# Sequence changes in a minibinder against a bacterial 3-oxoacyl-[acyl-carrier-protein] reductase

The binder covers a largely hydrophobic surface of bacterial 3-oxoacyl-[acyl-carrier-protein] reductase, formed by an exposed strand and neighbouring helices and loops. All structures here are computed, and the effect of each swap is inferred from a prediction of the interface rather than measured.

Target sequence: MCAHNWGRIVNITSVAGVMGGYGQTSYGAAKAGLISLAKSVAIEGARFGITANAVLVGIANTDAYLGLPEAVRQRVEKRTAFNRPAEPQDIANAVAYLVSDEAQYMTGAVINMLGGLDLFLF

Starting binder, 91 residues: SRLRRVRPAPLDADRRRLEPAGVPSDRGHAVVTRDDPLLLVLLELLRVGEDRQGLAQIVAWRDGDRTRIVVIVIAVTGDRVRATAVEIEVS

Initially, the binder's second strand pairs with target Arg8, Val10 and Ile12, while its first helix lies across target Pro88 to Ala96. Each mutant is built from, and compared with, the best design so far, called the incumbent. All swaps are in the binder.

## 1. Positions 50, 53 and 54

Together, p.Glu50Arg, p.Gln53Ala and p.Gly54Ser leave predicted binding essentially unchanged. The binder repositions and Arg50 settles against target Ala64, but loop residue 53 and strand residue 54 still only graze the target. The starting design remains the incumbent.

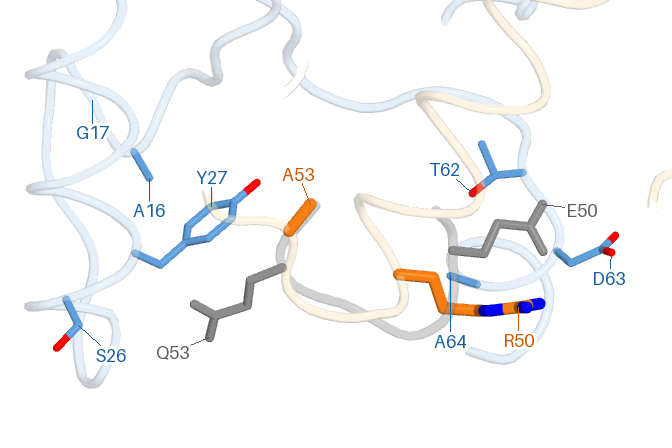
The p.Gln53Ala and p.Glu50Arg swaps near target Tyr27 and Ala64, with old side chains gray, new ones orange and target residues blue. These views use one predicted model apiece and draw its polar contacts as dashes; the text counts only contacts that most of the models share.

## 2. Positions 39, 59 and 60

The modelled interface deteriorates sharply with p.Leu39Asn, p.Val59Tyr and p.Ala60Asp, and no reliable placement emerges. In the incumbent's pairing strand, Val59 rests on target Ile9, while Ala60 touches target Trp6 and hydrogen-bonds to the Arg8 backbone. Added bulk or charge may disturb this pairing.

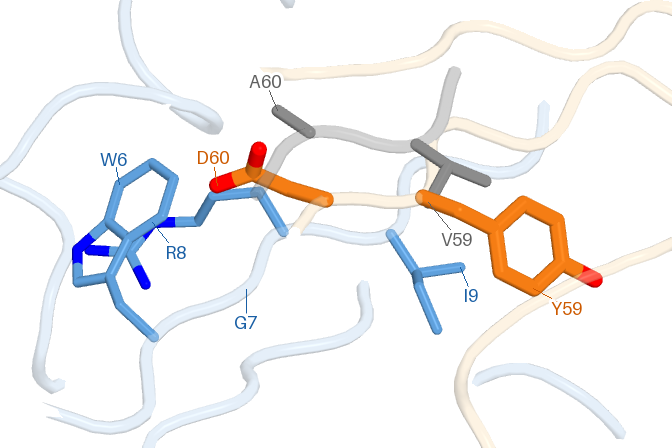
The p.Ala60Asp and p.Val59Tyr swaps with target Trp6, Arg8 and Ile9.

## 3. Positions 39 and 60

The mutant carrying p.Leu39Phe and p.Ala60Gln comes out behind in the prediction. Its placement is uncertain, so new contacts cannot be read. Helix residue Leu39 only skims the target, making the enlargement of Ala60 beside target Trp6 the likelier, though unproven, cause.

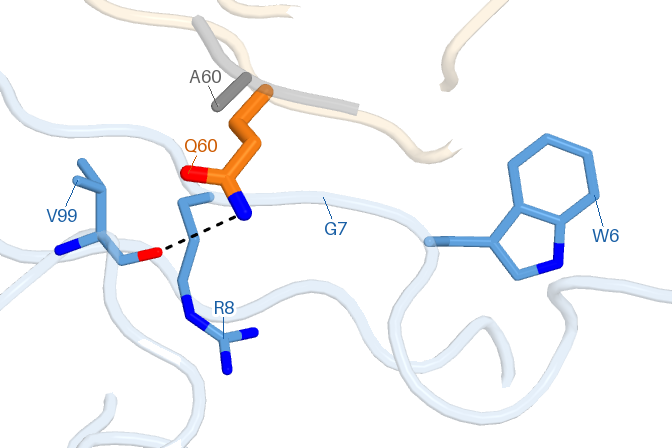
The p.Ala60Gln swap with target Trp6, Arg8 and Val99.

## 4. Positions 39, 60 and 62

Combining p.Leu39Asp, p.Ala60Glu and p.Arg62Glu is predicted to be severely damaging, and the complex cannot be modelled with confidence. The incumbent's Arg62 lies against target Trp6 and forms a salt bridge with target Asp101. Glutamate would replace that attraction with repulsion, possibly compounded by Glu60.

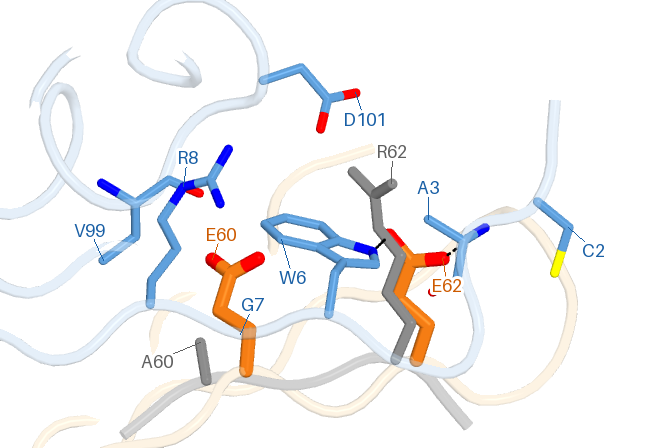
The p.Ala60Glu and p.Arg62Glu swaps with target Trp6, Arg8 and Asp101.

## 5. Positions 27 and 57

With p.Arg27Gln and p.Gln57Gly, the binder is predicted to bind more weakly, and its position becomes uncertain. Loop residue Arg27 has no lasting contact, whereas Gln57 touches target Ile9 and hydrogen-bonds to target Asn11. Glycine removes that side chain and may loosen the strand.

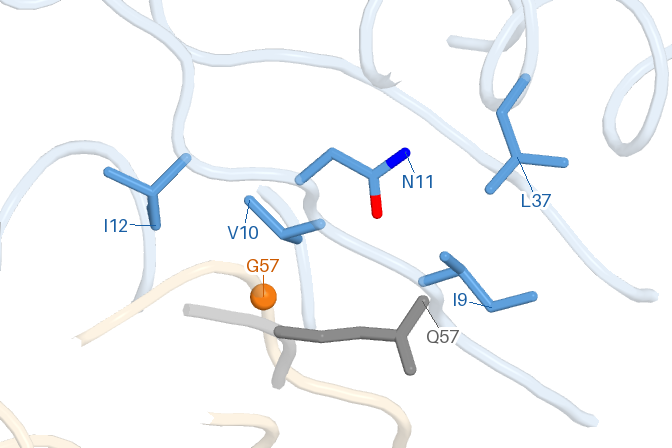
The p.Gln57Gly swap with target Ile9 and Asn11.

## 6. Positions 34, 60 and 62

The swaps p.Arg34Met, p.Ala60Leu and p.Arg62Leu are predicted to diminish binding greatly. No dependable arrangement is found. Leu62 cannot form the salt bridge to target Asp101, and the result at position 60 suggests that a larger side chain may be troublesome even when hydrophobic.

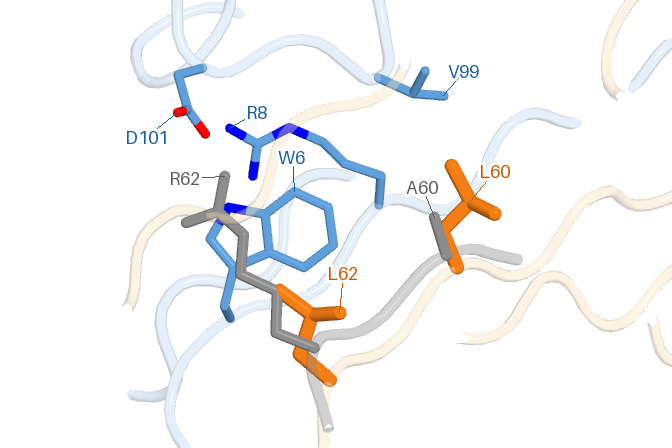
The p.Ala60Leu and p.Arg62Leu swaps with target Trp6, Val99 and Asp101.

## 7. Positions 34, 38 and 77

A mutant with p.Arg34Ile, p.Leu38Arg and p.Thr77Asp is predicted to be tolerated, without displacing the incumbent. As the binder moves, helix position 38 loses target Val95 and Ala96, and Leu42 loses target Ile91 and Ala92. Ile34 now reaches target Val95, perhaps compensating, while Asp77 stays clear of the interface.

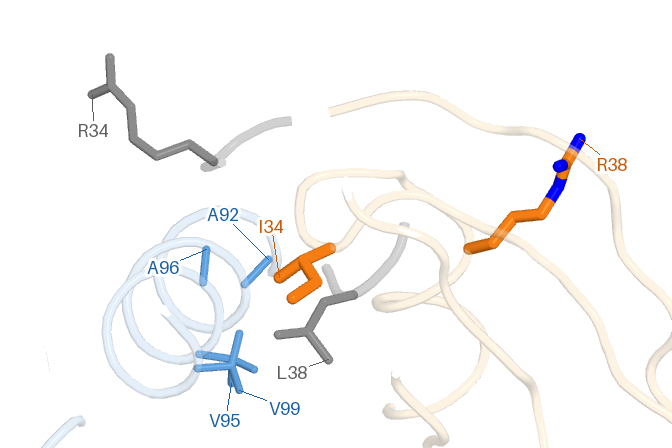
The p.Arg34Ile and p.Leu38Arg swaps near target Val95 and Ala96, with the old binder superimposed on the new placement.

## 8. Positions 43, 49 and 52

The modelled interface improves with p.Leu43Ala, p.Gly49Gln and p.Arg52Leu, and this mutant becomes the incumbent. Ala43 keeps target Pro88 and adds Gln89, while loop residues 49 and 52 contribute little directly. Binder Leu39, Leu46 and Arg47 gain target Ala96, Ile91 and Pro88 respectively, although Leu42 loses target Ile91. The smaller alanine may let the helix reseat.

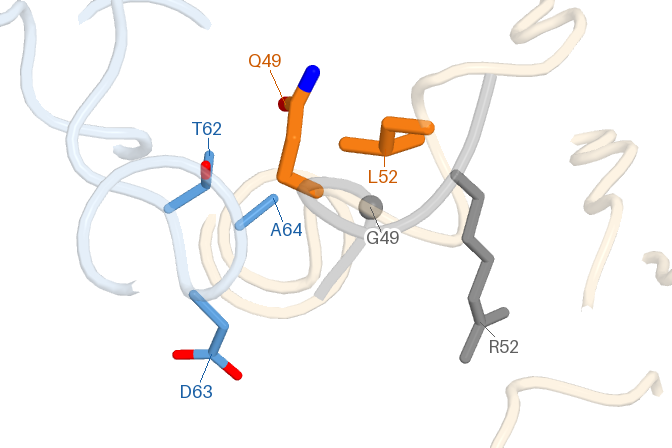
The p.Arg52Leu and p.Gly49Gln swaps near target Thr62 and Ala64, with the old binder superimposed on the new placement.

## 9. Positions 27, 47 and 53

Introducing p.Arg27Tyr, p.Arg47Tyr and p.Gln53Trp is predicted to diminish binding. Tyr47 touches target Thr62 and Pro88 but lacks the arginine's salt bridge and backbone hydrogen bond to target Asp63. That loss is the plausible cause, since Tyr27 and Trp53 scarcely engage the target.

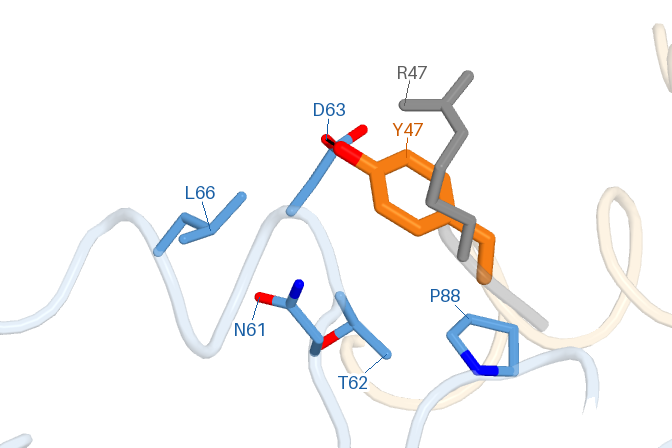
The p.Arg47Tyr swap with target Thr62, Asp63 and Pro88.

## 10. Positions 39, 46 and 50

The combination of p.Leu39Arg, p.Leu46Phe and p.Glu50Arg comes out ahead in the prediction and is carried forward. Phe46 retains target Ile91 and Ala92 and extends to Ile12 and Val95, its ring bridging the target's strand and helix. Arg39 makes a backbone hydrogen bond with target Gln89 and lies along Asn93 and Ala96. Either may help, while Arg50 remains peripheral.

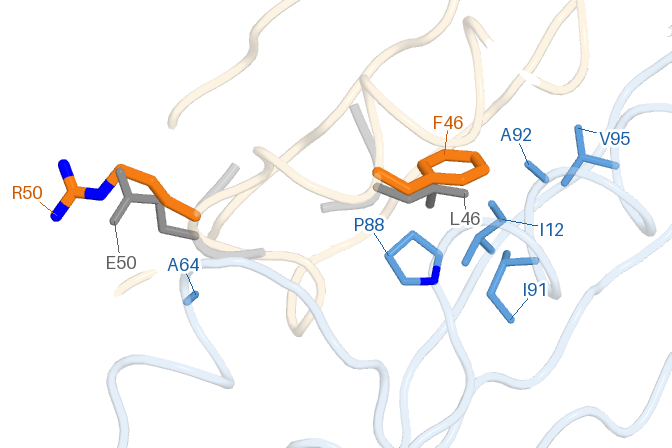
The p.Leu46Phe and p.Glu50Arg swaps with target Ile12, Ala64, Ile91 and Val95.

## 11. Positions 48 and 55

With p.Val48Ser and p.Leu55Ser, the design is predicted to bind more tightly and becomes the incumbent. Position 55 gives up target Leu34 for light contact with Ile12 to Ser14, and position 48 still just brushes target Asp63. Binder Leu52 gains target Leu68 while Gln57 loses target Ile9. These contacts do not clearly explain the gain.

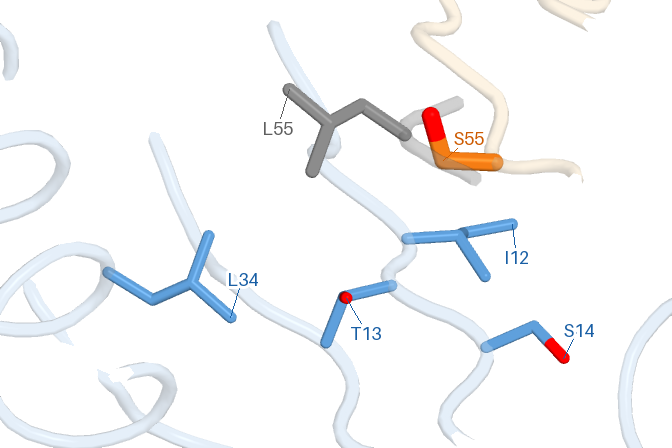
The p.Leu55Ser swap with target Thr13, Ser14 and Leu34.

## 12. Positions 43, 49 and 58

In the prediction, p.Ala43Ile, p.Gln49Met and p.Ile58Met fall far behind. Met58 keeps its backbone pairing, but its side chain leaves target Val10 and Ile12 and reaches Val99. Met49 loses target Thr62. Ile43 adds target Pro88, yet binder Arg39 loses its Gln89 bond and rearranges at target Asn93, suggesting that both helix and strand are disturbed.

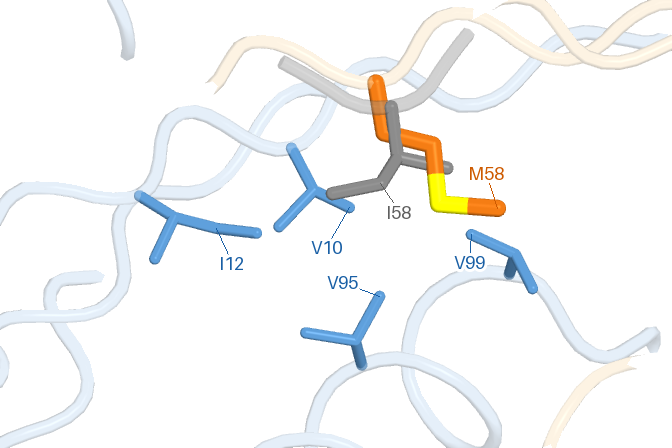
The p.Ile58Met swap with target Val10, Ile12, Val95 and Val99.

## 13. Positions 46 and 56

The pair p.Phe46Arg and p.Ala56Ile is predicted to be highly damaging. Ile56 preserves the alanine's contacts with target Ile12. Arg46, however, abandons the hydrophobic patch for target Pro88, the binder shifts, and Arg39 loses its hydrogen bonds. A charged group probably cannot replace the ring in this nonpolar site.

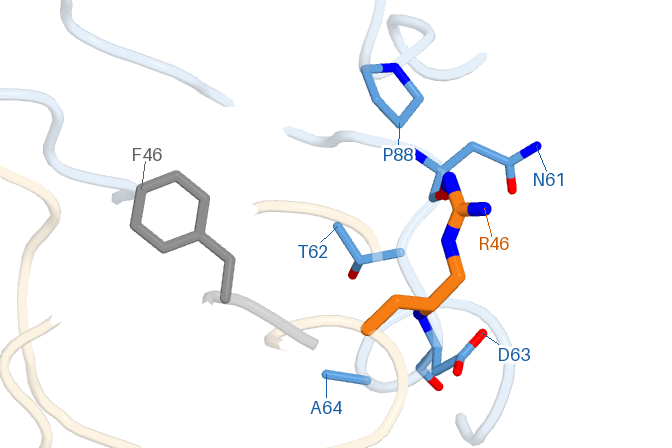
The p.Phe46Arg swap near target Asp63 and Pro88, with the old binder superimposed on the new placement.

## 14. Positions 56 and 58

Predicted binding holds roughly level with p.Ala56Met and p.Ile58Thr, so the incumbent stays. Both strand residues keep their backbone hydrogen bonds, although the Thr58 side chain retains only target Val95 and binder Phe46 loses target Ala92 and Val95. Threonine shares isoleucine's strand-favouring β-branch, which may explain the tolerance.

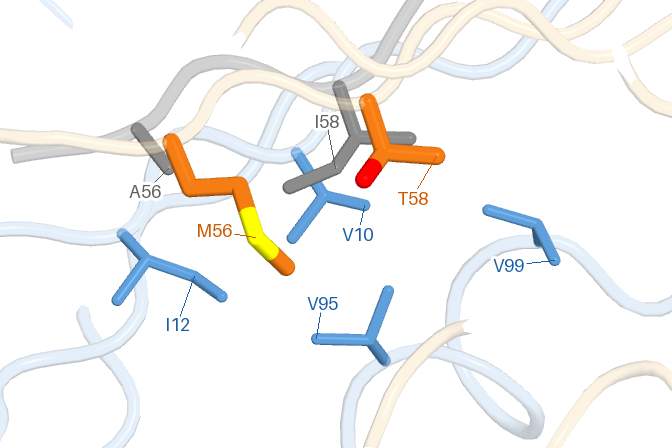
The p.Ile58Thr and p.Ala56Met swaps with target Val10, Ile12 and Val95.

## 15. Positions 54, 72 and 90

The swaps p.Gly54Ser, p.Ile72Thr and p.Val90Leu are predicted to boost binding, and all are carried forward. Ser54 forms a backbone hydrogen bond with target Val15, which binder Phe46 and Gln49 now also touch. Thr72 and Leu90 lie away from the target. Serine may steady the strand's start, though it brings no net gain alongside the other swaps of mutant 1.

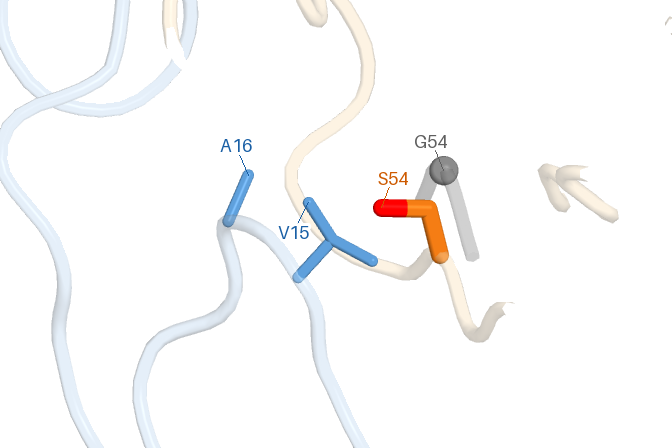
The p.Gly54Ser swap with target Val15 and Ala16.

## 16. Positions 46, 58 and 60

The modelled interface deteriorates markedly with p.Phe46Trp, p.Ile58Phe and p.Ala60Gln. Trp46 trades target Val15, Ala92 and Val95 for Ser14, Val57 and Pro88. Phe58 loses target Val10, and Gln60 leaves target Trp6 to hydrogen-bond with the Val99 backbone. The strand stays paired, so collective overcrowding is a reasonable inference.

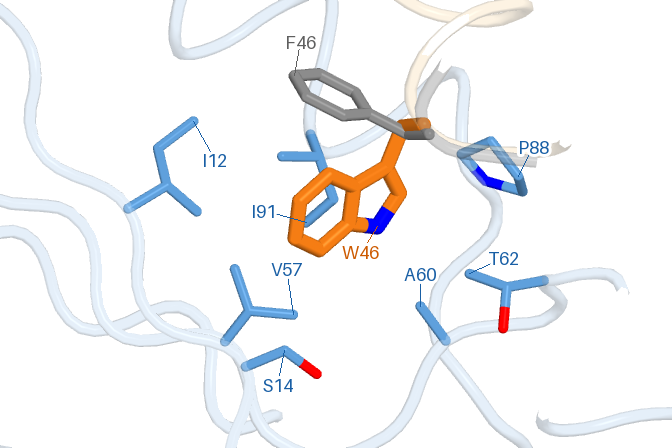
The p.Phe46Trp swap with target Ile12, Ser14, Val57, Pro88 and Ile91.

## 17. Positions 52, 57 and 58

A mutant with p.Leu52Asn, p.Gln57Trp and p.Ile58Lys is predicted to bind far more weakly, and cannot be placed reliably. Asn52 replaces a leucine lying against target Ala64 and Leu68, and Trp57 replaces the partner of target Asn11. Lys58 would put charge among target Val10, Ile12 and Val95. Any of these could contribute.

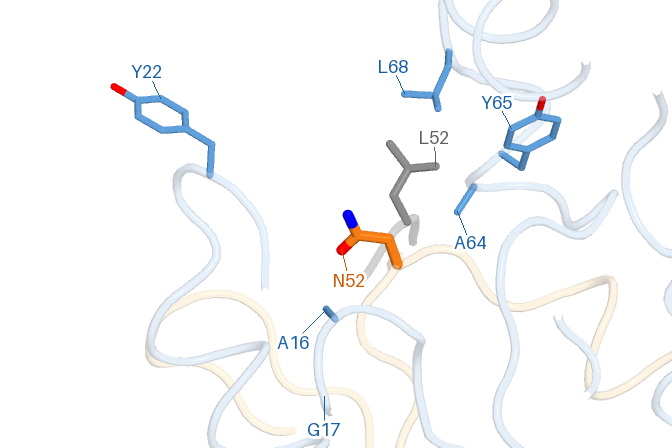
The p.Leu52Asn swap with target Ala64, Tyr65 and Leu68.

## 18. Positions 39, 54 and 55

Reverting together with p.Arg39Leu, p.Ser54Gly and p.Ser55Leu is predicted to diminish binding substantially. Leu39 keeps target Asn93 and Ala96 but loses the Gln89 bond. Gly54 releases target Val15, and Leu55 turns from target Thr13 back to Leu34. Binder Phe46 and Gln49 also lose target Val15, suggesting that these contacts depend on one another.

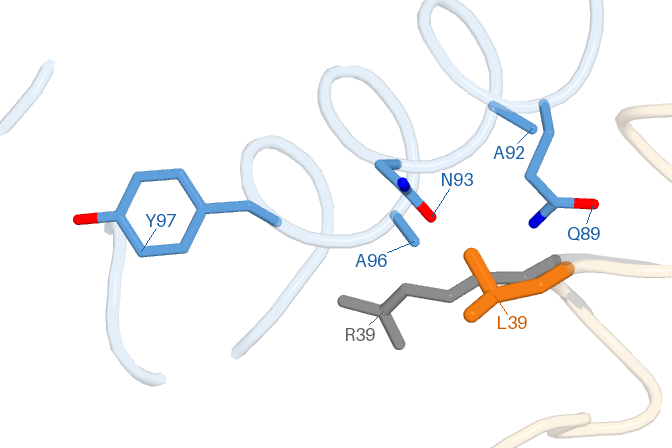
The p.Arg39Leu swap with target Gln89, Asn93 and Ala96.

## The resulting design and what the target favours

Mutant 15 is the best overall, accumulating the swaps of mutants 8, 10, 11 and 15. Its interface is confidently modelled, and it is predicted to bind far more tightly than the starting design.

Final binder: SRLRRVRPAPLDADRRRLEPAGVPSDRGHAVVTRDDPLRLVLAELFRSQRDLQSSAQIVAWRDGDRTRIVVTVIAVTGDRVRATAVEIELS

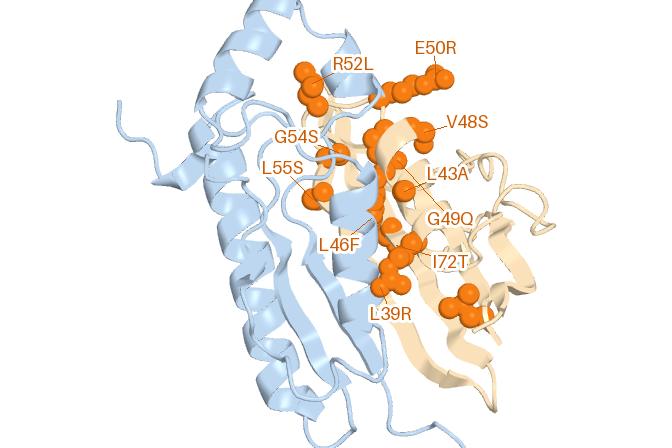
The final complex, with the target pale blue, the binder pale orange and side chains that differ from the start as orange spheres.

Because swaps always come in groups, preferences at single positions remain inferences. The predictions favour a binder strand paired with the target backbone from Arg8 to Val15. It has serine at 54 and 55, glutamine at 57 for target Asn11, a β-branched residue at 58, alanine at 60 beside target Trp6, and arginine at 62 for target Asp101. Position 56 appears more permissive.

On the binder helix, they favour phenylalanine at 46 against target Ile12, Val15, Ile91, Ala92 and Val95, a small residue at 43, and arginines at 39 and 47 for target Gln89 and Asp63. In the following loop, Gln49 and Leu52 cover target Ala64, with Leu52 reaching Leu68. The predictions argue against charge or excess bulk at 46 and 58, enlarging residue 60, and removing either salt bridge.